# Fitting an antibody Fv to a PadR domain

This site asks a binder to cover exposed hydrophobic side chains while satisfying the lysines, arginines and hydrogen-bonding groups among them. It is a largely helical surface on a PadR N-terminal domain-containing transcription regulator from Bacilli. However plausible they look, all structures and binding effects here are computed rather than measured.

Target: MIPSQMLKGLLEGAILKIIQQEETYAYEISKKLNSYGFGEISEGTIYPIILRLQSNKYIKGQQKPSPQGPKRKYYTLTNEGVEQLAQFKQNWESLSKALNKLL

Starting Fv: VH: QVQLQQSGPRLVRPSQTLSLTCAISGDSISGDDKSYSWIRQSPSRGLEWLGRTYIGLFGENYYAVSVKSRITVNPDTSRNQFTLQLNSVTPEDTALYYCARVNVPTEDPPEIVYWGQGTLVTVSS VL: QSALTQPASVSGSPGQSITISCTGTSSDVEDLDNVSWYQQHPDKAPKVLLYDDSERASGVSSRFSGSKSGNTASLTISGLQAEDQADYHCSSILKGFREVFGGGTKLTVL

Predicted structure:
């Protein structure tokens, strides 16, 4: 299990990447994070991160009807979100190279 | 049943610090599934959001631009409460102040927002 | 002026439908996000009606509905009733994760 202190600052980038891969919604993001090995990250933790990403215009949300019931809010990346994700990848590559050289 | 109980002075002198407390009963203040806000209301400005705090591993504080240089919101998990401090007040800070707890929406939440009872604060010489 | 503009007042008769608008008015409010609507009766705290643009809070009548397009959000009240007479406020979450309220709308039921 990855310690939560190590996850701080990384989940935004991870969530942006998941949204880039396909239009998705908060519950599915939680499941995908777990499938990638980030551990069980609750919707309660993810929701404020999504709101912050949306407020900074990195993602857009749209409610869509469901054939079986309530609407779900689906997210897609904006152009600004794509740029933010690219910056995150650069920063991660720099950090991971430095750390791998030391370890 | 979750309840928010406000306390603090009703009269504050100009240039002093306004301090208000919001105590939570019926549930813990801790958790990543909720946030806490201060909102004030005056006849001239209507409702004005002042700030929001998240008390969790990824928690951060967010403040309205108009008060950003003067405001602090502090959680106190040991007393199950959070406070507002607003420095260097002027008569324009006279308002009815509310604290609020905002839950992360779920498919069937019992309440999305819980409000305190409100505290009318007058800033006057 | 507020970054969100609402009409100062609207009126309607019992049984009718009315719509209250909430429009972004600054360069920082191009598309509204996470719009909420609040009802406030005299001398009471606001009560959330809608959140996340169009989701009804628990216990809120289906007579209240919300929509959003671009920088404009709307609250529609159908089957207007005397107890709907109140002040109505919109809010949105702006860039930098900051919240703003509209100026409020007084609804009169005639």
């Amino acid at each position: 299990m990855i310690p939560s202190q190590m996850l701080k600052g990384l989940l935004e980038g991870a969530i942006l990447k998941i949204i880039q891969q396909e239009e998705t919604y908060a519950y599915e993001i939680s499941k995908k994070l777990n499938s990638y090995g980030f551990g069980e990250i609750s919707e309660g933790t993810i929701y404020p991160i999504i709101l912050r990403l949306q407020s900074n215009k990195y993602i857009k949300g749209q409610q869509k009807p469901s054939p079986q019931g309530p609407k779900r809010k689906y997210y897609t990346l904006t152009n600004e979100g794509v740029e933010q994700l690219a910056q995150f990848k650069q920063n991660w590559e720099s950090l991971s190279k430095a750390l791998n050289k030391l370890l | 049943q979750v309840q928010l109980q406000q306390s603090g002075p009703r009269l504050v002198r100009p240039s002093q610090t306004l301090s208000l407390t919001c105590a939570i009963s019926g549930d813990s203040i801790s958790g990543d599934d909720k946030s806490y806000s201060w909102i004030r209301q005056s006849p001239s400005r209507g409702l004005e959001w002042l700030g929001r705090t998240y008390i969790g591993l990824f928690g951060e504080n967010y403040y309205a631009v108009s008060v950003k240089s003067r405001i602090t919101v502090n959680p106190d998990t040991s007393r199950n409460q959070f406070t507002l401090q607003l420095n260097s007040v002027t008569p324009e800070d006279t308002a009815l102040y509310y604290c609020a707890r905002v839950n992360v929406p779920t498919e069937d939440p019992p309440e999305i927002v819980y409000w305190g009872q409100g505290t009318l604060v007058t800033v006057s010489s | 002026q507020s970054a969100l503009t609402q009409p100062a007042s609207v009126s309607g008769s019992p049984g009718q439908s009315i719509t209250i608008s909430c429009t972004g008015t600054s360069s920082d409010v191009e598309d509204l996000d996470n719009v909420s609507w609040y009802q406030q009766h005299p001398d009471k705290a606001p009560k959330v009606l809608l959140y996340d643009d169009s989701e009804r809070a628990s216990g809120v009548s289906s007579r209240f509905s919300g929509s959003k397009s671009g920088n404009t959000a709307s609250l529609t009240i159908s089957g207007l009733q005397a107890e709907d007479q109140a002040d109505y406020h919109c809010s949105s979450i702006l860039k930098g994760f900051r919240e703003v309220f509209g100026g409020g709308t007084k609804l009169t039921v005639l």

Numbering is sequential along each chain, with no antibody scheme. Binder residues are marked VH or VL; unmarked residues are the target's.

At the start, VH Phe58 lies against Leu7, Lys8, Leu11 and Thr45, CDR-H3 covers Gly44 and Tyr47, and VL Phe97 rests on Leu51 and Arg52. Binder carboxylates pair with Arg52, Lys57 and Lys73. Each trial modifies the best design so far, the parent, and is compared with it.

## Trial 1

For VH Y54M + VL K95H, predicted binding is much lower. In the parent, VH Tyr54 lies against Pro48, and VL Lys95 makes a main-chain hydrogen bond with Ser55. The variant cannot be placed reliably. Aromatic rings suit proline, so losing the tyrosine may matter, but either substitution could be responsible.

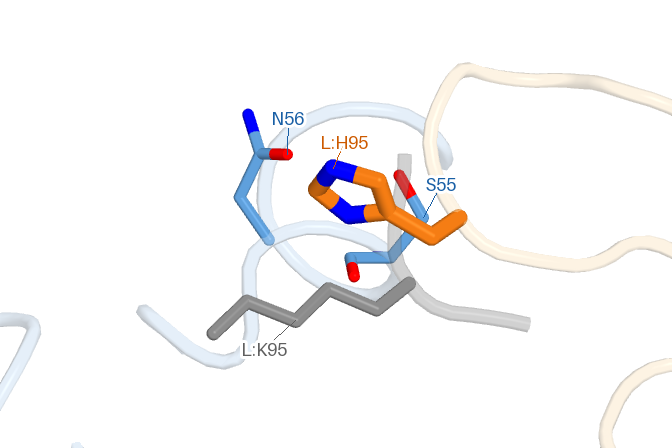
VL K95H near Ser55 and Asn56, with the old side chain gray, the new one orange and target residues blue. Each close-up shows one of several predicted models, with close polar atoms joined by dashes; some don't hold up in repeat predictions, and the text doesn't count them.

## Trial 2

Assuming the binder acquires VH L57Y + VL K95M, the complex is expected to be far less stable. VH Leu57 in CDR-H2 touches Ser4, where a bulkier ring may not fit. VL Lys95 is also replaced again, and without a dependable pose the two effects cannot be separated.

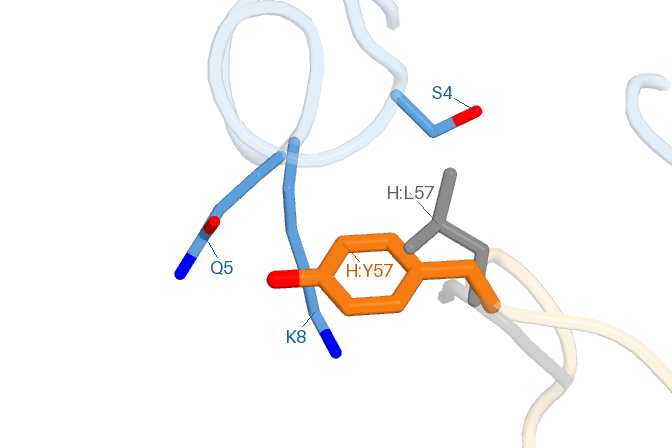
VH L57Y beside Ser4, Gln5 and Lys8.

## Trial 3

In the presence of VH D32E + VL S54P, modelled binding appears unaffected. VH Asp32 in CDR-H1 hydrogen-bonds to Ser42 and Thr45; the longer glutamate keeps only the bond to Thr45, which seems sufficient. VL Ser54 merely grazes Gln63 and Lys71, so proline gives up little. The starting design remains the parent.

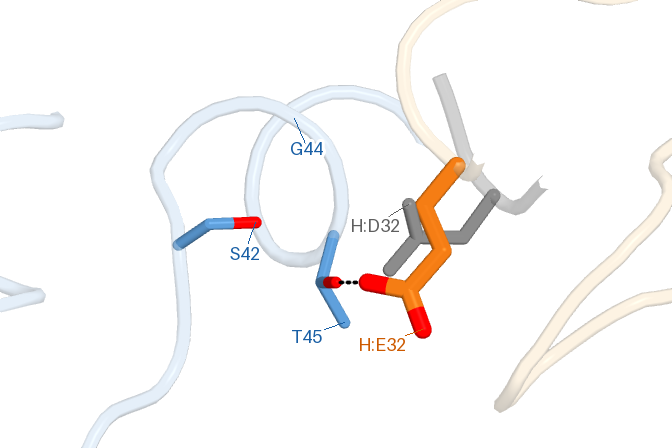
VH D32E with Ser42, Gly44 and Thr45.

## Trial 4

For VH E60P + VL F97I, computed binding is much lower. Proline removes the CDR-H2 carboxylate that pairs with Arg52 and restricts the backbone, while isoleucine replaces the broad CDR-L3 ring over Leu51 and Arg52. Both could loosen the hold on this helix, though no trustworthy pose emerges to show it.

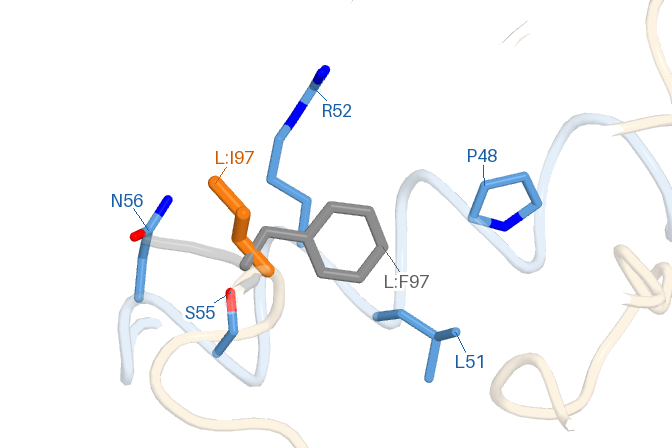
VL F97I, laid onto the parent's pose, among Pro48, Leu51, Arg52, Ser55 and Asn56.

## Trial 5

Assuming the binder acquires VH E111M + VH I112S, the complex is predicted to be more stable. Neither CDR-H3 position has a lasting target contact in the parent. VH Met111 now brushes Tyr47, VH Ser112 stays clear, and VL Phe97 gains Pro48. Methionine may suit the aromatic neighbour better than a carboxylate does, or the loop may settle differently. Both substitutions are carried forward.

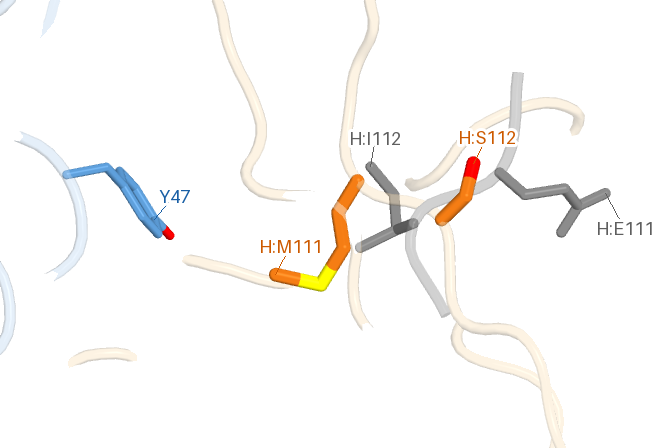
VH E111M + VH I112S near Tyr47, with the old binder laid onto the new pose.

## Trial 6

In the presence of VH D32H + VH P105M, modelled binding appears greatly diminished. VH His32 still touches Gly44 but lacks the aspartate's bonds to Ser42 and Thr45, and VH Met105 loses the proline's contact with Tyr47. The pose shifts, pulling VH Val104 off Gly44 and VL Phe97 off Arg52. The carboxylate, the rigid proline or both probably help set the binder's orientation.

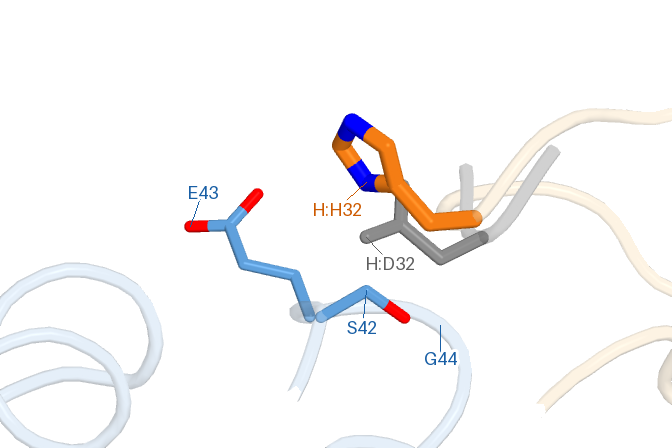
VH D32H beside Ser42, Glu43 and Gly44, with the old binder laid onto the new pose.

## Trial 7

For VH E60D + VH V104G + VL D31E + VL G96N, predicted binding is steady. VH Glu60 only leans on Lys8 in this parent, whereas aspartate forms salt bridges with Lys8 and Arg52. VH Gly104 gives up the valine's contact with Gly44 and Tyr47, and salt bridges to Lys57 and Arg72 disappear elsewhere, so gains and losses may cancel. The VL substitutions preserve their backbone bonds to Lys57 and Asn56. The parent is unchanged.

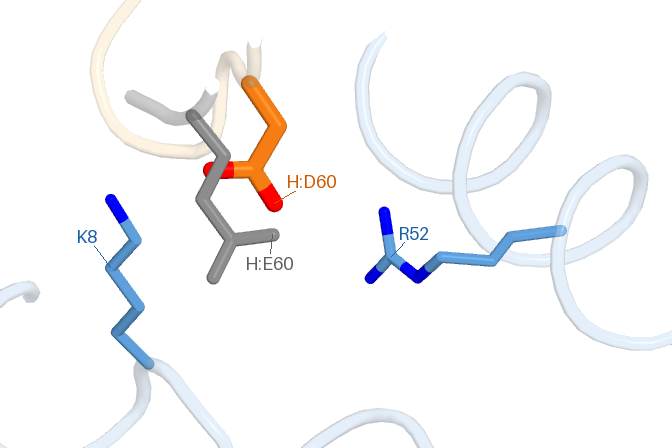
VH E60D with Lys8 and Arg52.

## Trial 8

Assuming the binder acquires VH N103D + VH P109N, the complex is expected to be more stable. Neither position holds a target contact before or after, but nearby VH Glu107 gains a backbone hydrogen bond to Glu43. The effect looks indirect: a new charge and a freer backbone may let CDR-H3 adopt a better-fitting shape. This pair joins the parent.

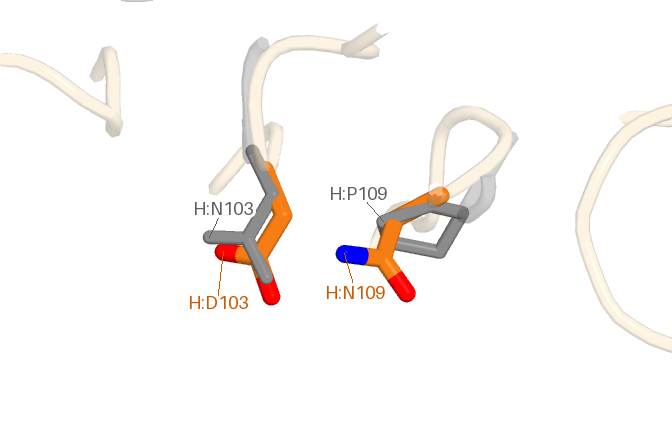
VH N103D + VH P109N, with no target residue close enough to draw.

## Trial 9

In the presence of VH G59Q + VH V104G + VL D31E + VL I93Y, computed binding appears unaffected. VH Gly104 largely lets go of Tyr47, but VH Met111 closes on that ring and VL Tyr93 settles against Leu51, perhaps in compensation. VH Gln59 only skims Lys8, as the glycine does, and VL Glu31 retains the backbone bond to Lys57. None is kept.

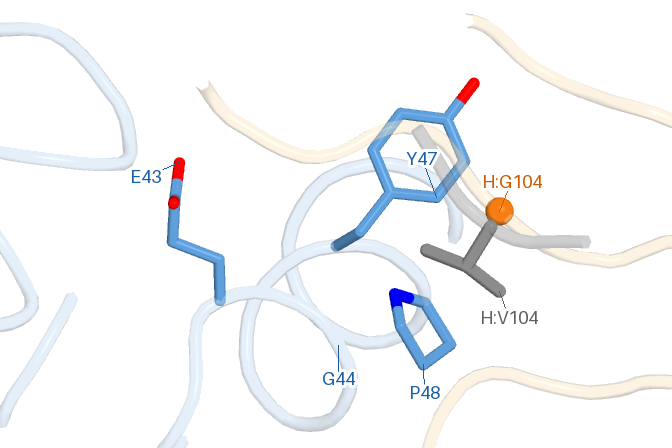
VH V104G near Glu43, Gly44, Tyr47 and Pro48.

## Trial 10

For VH D32Y + VH V104W + VL D33Q + VL F97N, predicted binding is far lower. VH Trp104 spreads over Gly44, Tyr47, Pro48 and Leu51, yet much is lost around it. VH Tyr32 trades the bonds to Ser42 and Thr45 for bonding to Ser4, VL Gln33 loses the Lys57 salt bridge and Gln54 hydrogen bond, and VL Asn97 leaves Pro48 and Leu51. The added bulk apparently cannot offset these losses, although no single substitution can be blamed.

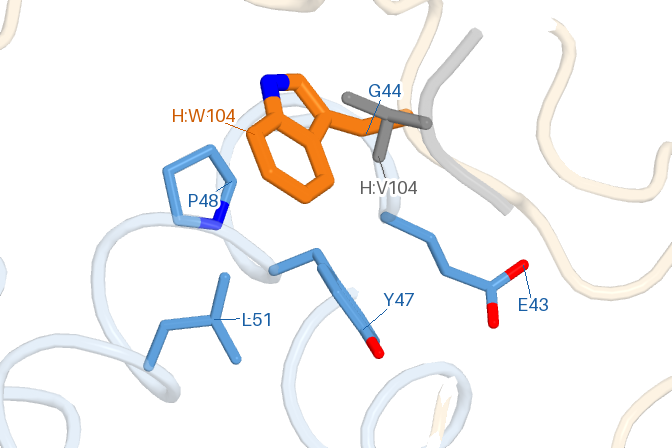
VH V104W with Glu43, Gly44, Tyr47, Pro48 and Leu51.

## Trial 11

Assuming the binder acquires VL L94G + VL F97D, the modelled complex will be much less stable. Both new residues hydrogen-bond to Ser55, but the phenyl ring's contacts with Pro48 and Leu51 vanish, and CDR-L1 releases Lys57. A carboxylate is costly to desolvate and probably a poor cover for this nonpolar patch; glycine may also slacken CDR-L3.

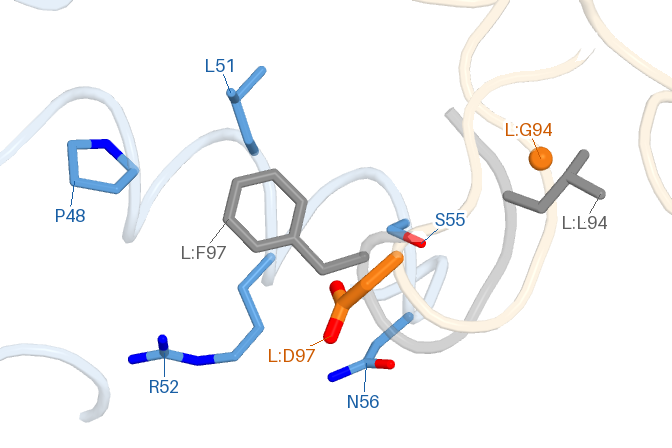
VL L94G + VL F97D beside Pro48, Leu51, Arg52, Ser55 and Asn56.

## Trial 12

In the presence of VH E107R + VL E55Q, predicted binding appears unchanged. VH Glu107 pairs with Arg72 but sits close to Glu43. Arginine gives up that salt bridge and moves the charge conflict to Arg72, while keeping the backbone bond to Glu43 and adding a hydrogen bond to Tyr27. VL Gln55 preserves the bond to Gln63 and also reaches the Lys71 backbone. The exchange seems even, and the parent stays.

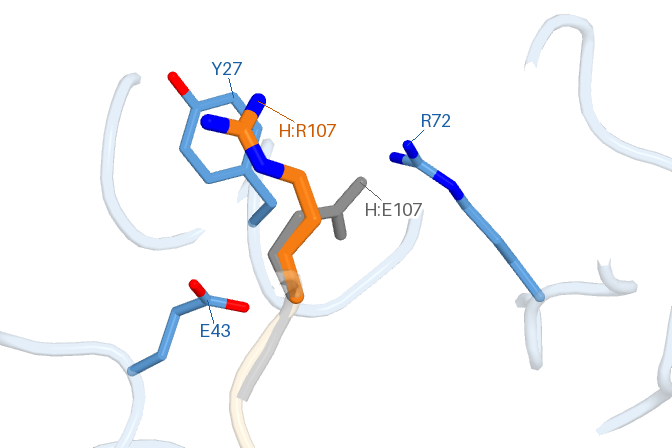
VH E107R among Tyr27, Glu43 and Arg72.

## Trial 13

For VH I55L + VH E107R, computed binding is steady. VH residue 55 makes no sustained target contact in either form. VH Arg107 lies along Tyr27 and Arg72 and retains the backbone bond to Glu43, so packing may offset the lost salt bridge. Neither substitution is adopted here.

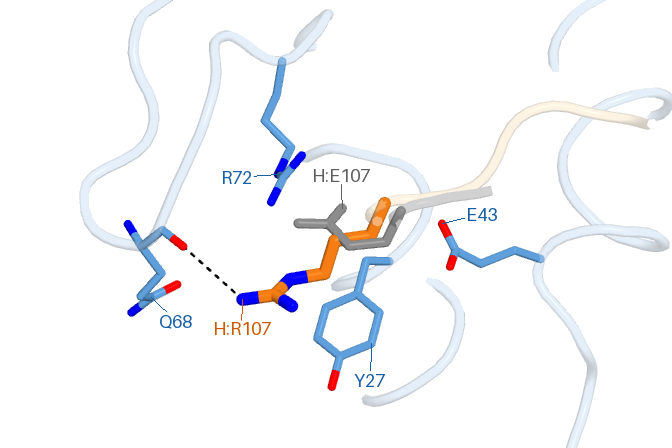
VH E107R with Tyr27, Glu43, Gln68 and Arg72.

## Trial 14

Assuming the binder acquires VH I55L + VH V102D + VH E107R + VL E55Q, the complex is predicted to be more stable. VH Arg107 again lies along Tyr27 and Arg72, and VL Gln55 rests against Gln63 as well as bonding to it. VL Asn34 gains a bond to the Leu51 backbone and VL Ile93 closes on Leu51, while VL Phe97 leaves Pro48.

Only VH V102D is absent from the neutral trials 12 and 13, which makes it a likely contributor, though the combination could be what matters. Like VH Leu55, VH Asp102 has no persistent target contact, so any effect is presumably through loop shape. All four substitutions enter the parent.

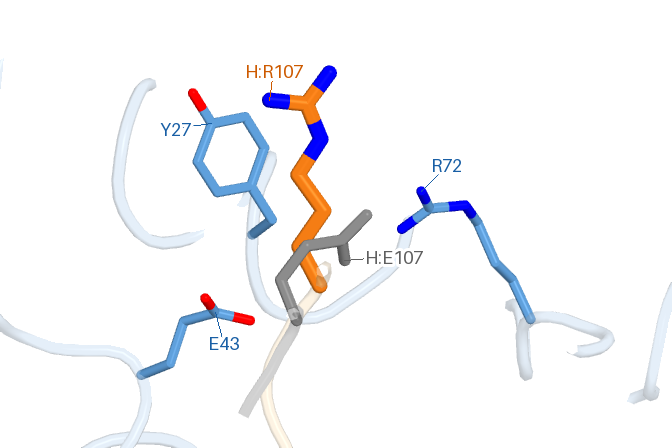
VH E107R beside Tyr27, Glu43 and Arg72.

## Trial 15

In the presence of VH G59D + VL I93L, modelled binding appears unaffected. VH Asp59 only grazes Lys8 and forms no salt bridge. VL Leu93 covers Leu51 and Ser55 just as isoleucine does, suggesting that either aliphatic shape serves. The parent is retained.

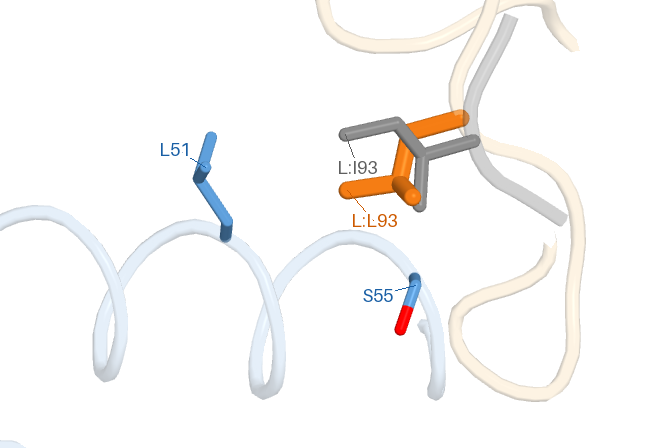
VL I93L with Leu51 and Ser55.

## Trial 16

For VL N34G + VL D52E, predicted binding is about the same. Glycine forfeits the asparagine's bonds to Gln54 and the Leu51 backbone. The longer VL Glu52 keeps its hold on Tyr47 and Gln63 while bonding to Gln54 and pairing with Lys73, which plausibly makes up the difference. The pair is not kept.

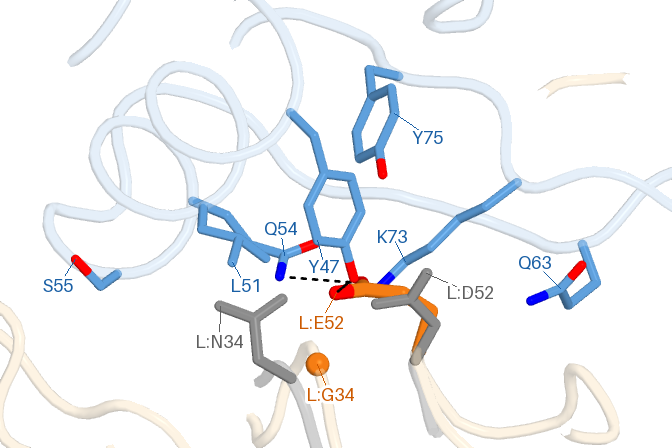
VL N34G + VL D52E among Tyr47, Leu51, Gln54, Gln63 and Lys73.

## The resulting design

The best design comes from trial 14. It carries VH I55L + V102D + N103D + E107R + P109N + E111M + I112S and VL E55Q. It is predicted to bind far better than the starting Fv, with a confidently modelled interface.

Final Fv: VH: QVQLQQSGPRLVRPSQTLSLTCAISGDSISGDDKSYSWIRQSPSRGLEWLGRTYLGLFGENYYAVSVKSRITVNPDTSRNQFTLQLNSVTPEDTALYYCARDDVPTRDNPMSVYWGQGTLVTVSS VL: QSALTQPASVSGSPGQSITISCTGTSSDVEDLDNVSWYQQHPDKAPKVLLYDDSQRASGVSSRFSGSKSGNTASLTISGLQAEDQADYHCSSILKGFREVFGGGTKLTVL

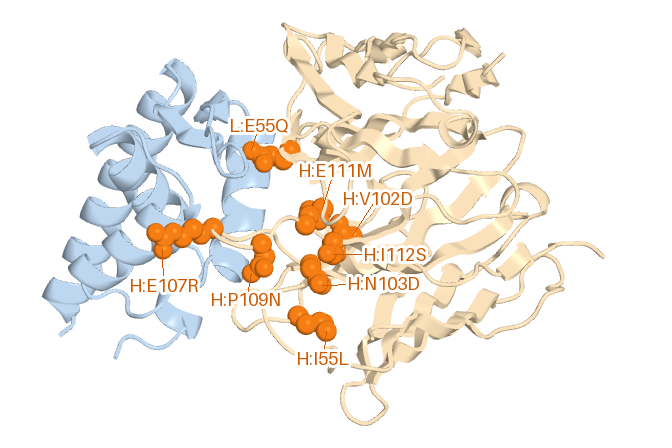
The final complex, with the target pale blue, the binder pale orange and side chains that differ from the start as orange spheres.

## What this target wants

The predictions favor nonpolar cover on the helices: aromatic VH Phe58 on Leu7 and Leu11, VH Tyr54 on Pro48 and VL Phe97 on Leu51 and Arg52, with VH Pro105 and VH Met111 on Tyr47. The case for VH Phe58 rests on contacts alone, since it is never substituted. Around these, they favor a carboxylate at VH 32 for Thr45, acidic VL residues facing Lys57 and Lys73, and hydrogen-bond partners for Gln54 and Gln63. VH 107 accepts a long side chain of either charge along Tyr27.

Every predicted gain includes substitutions at CDR-H3 positions with little or no target contact, mostly toward small polar or acidic residues, so the loop's supporting positions deserve attention. The predictions argue against replacing VL Phe97 with an aliphatic or small polar residue, putting a ring at VH 32, or disturbing VH Tyr54, VH Pro105 or VL Lys95, although each of these warnings comes from combined substitutions.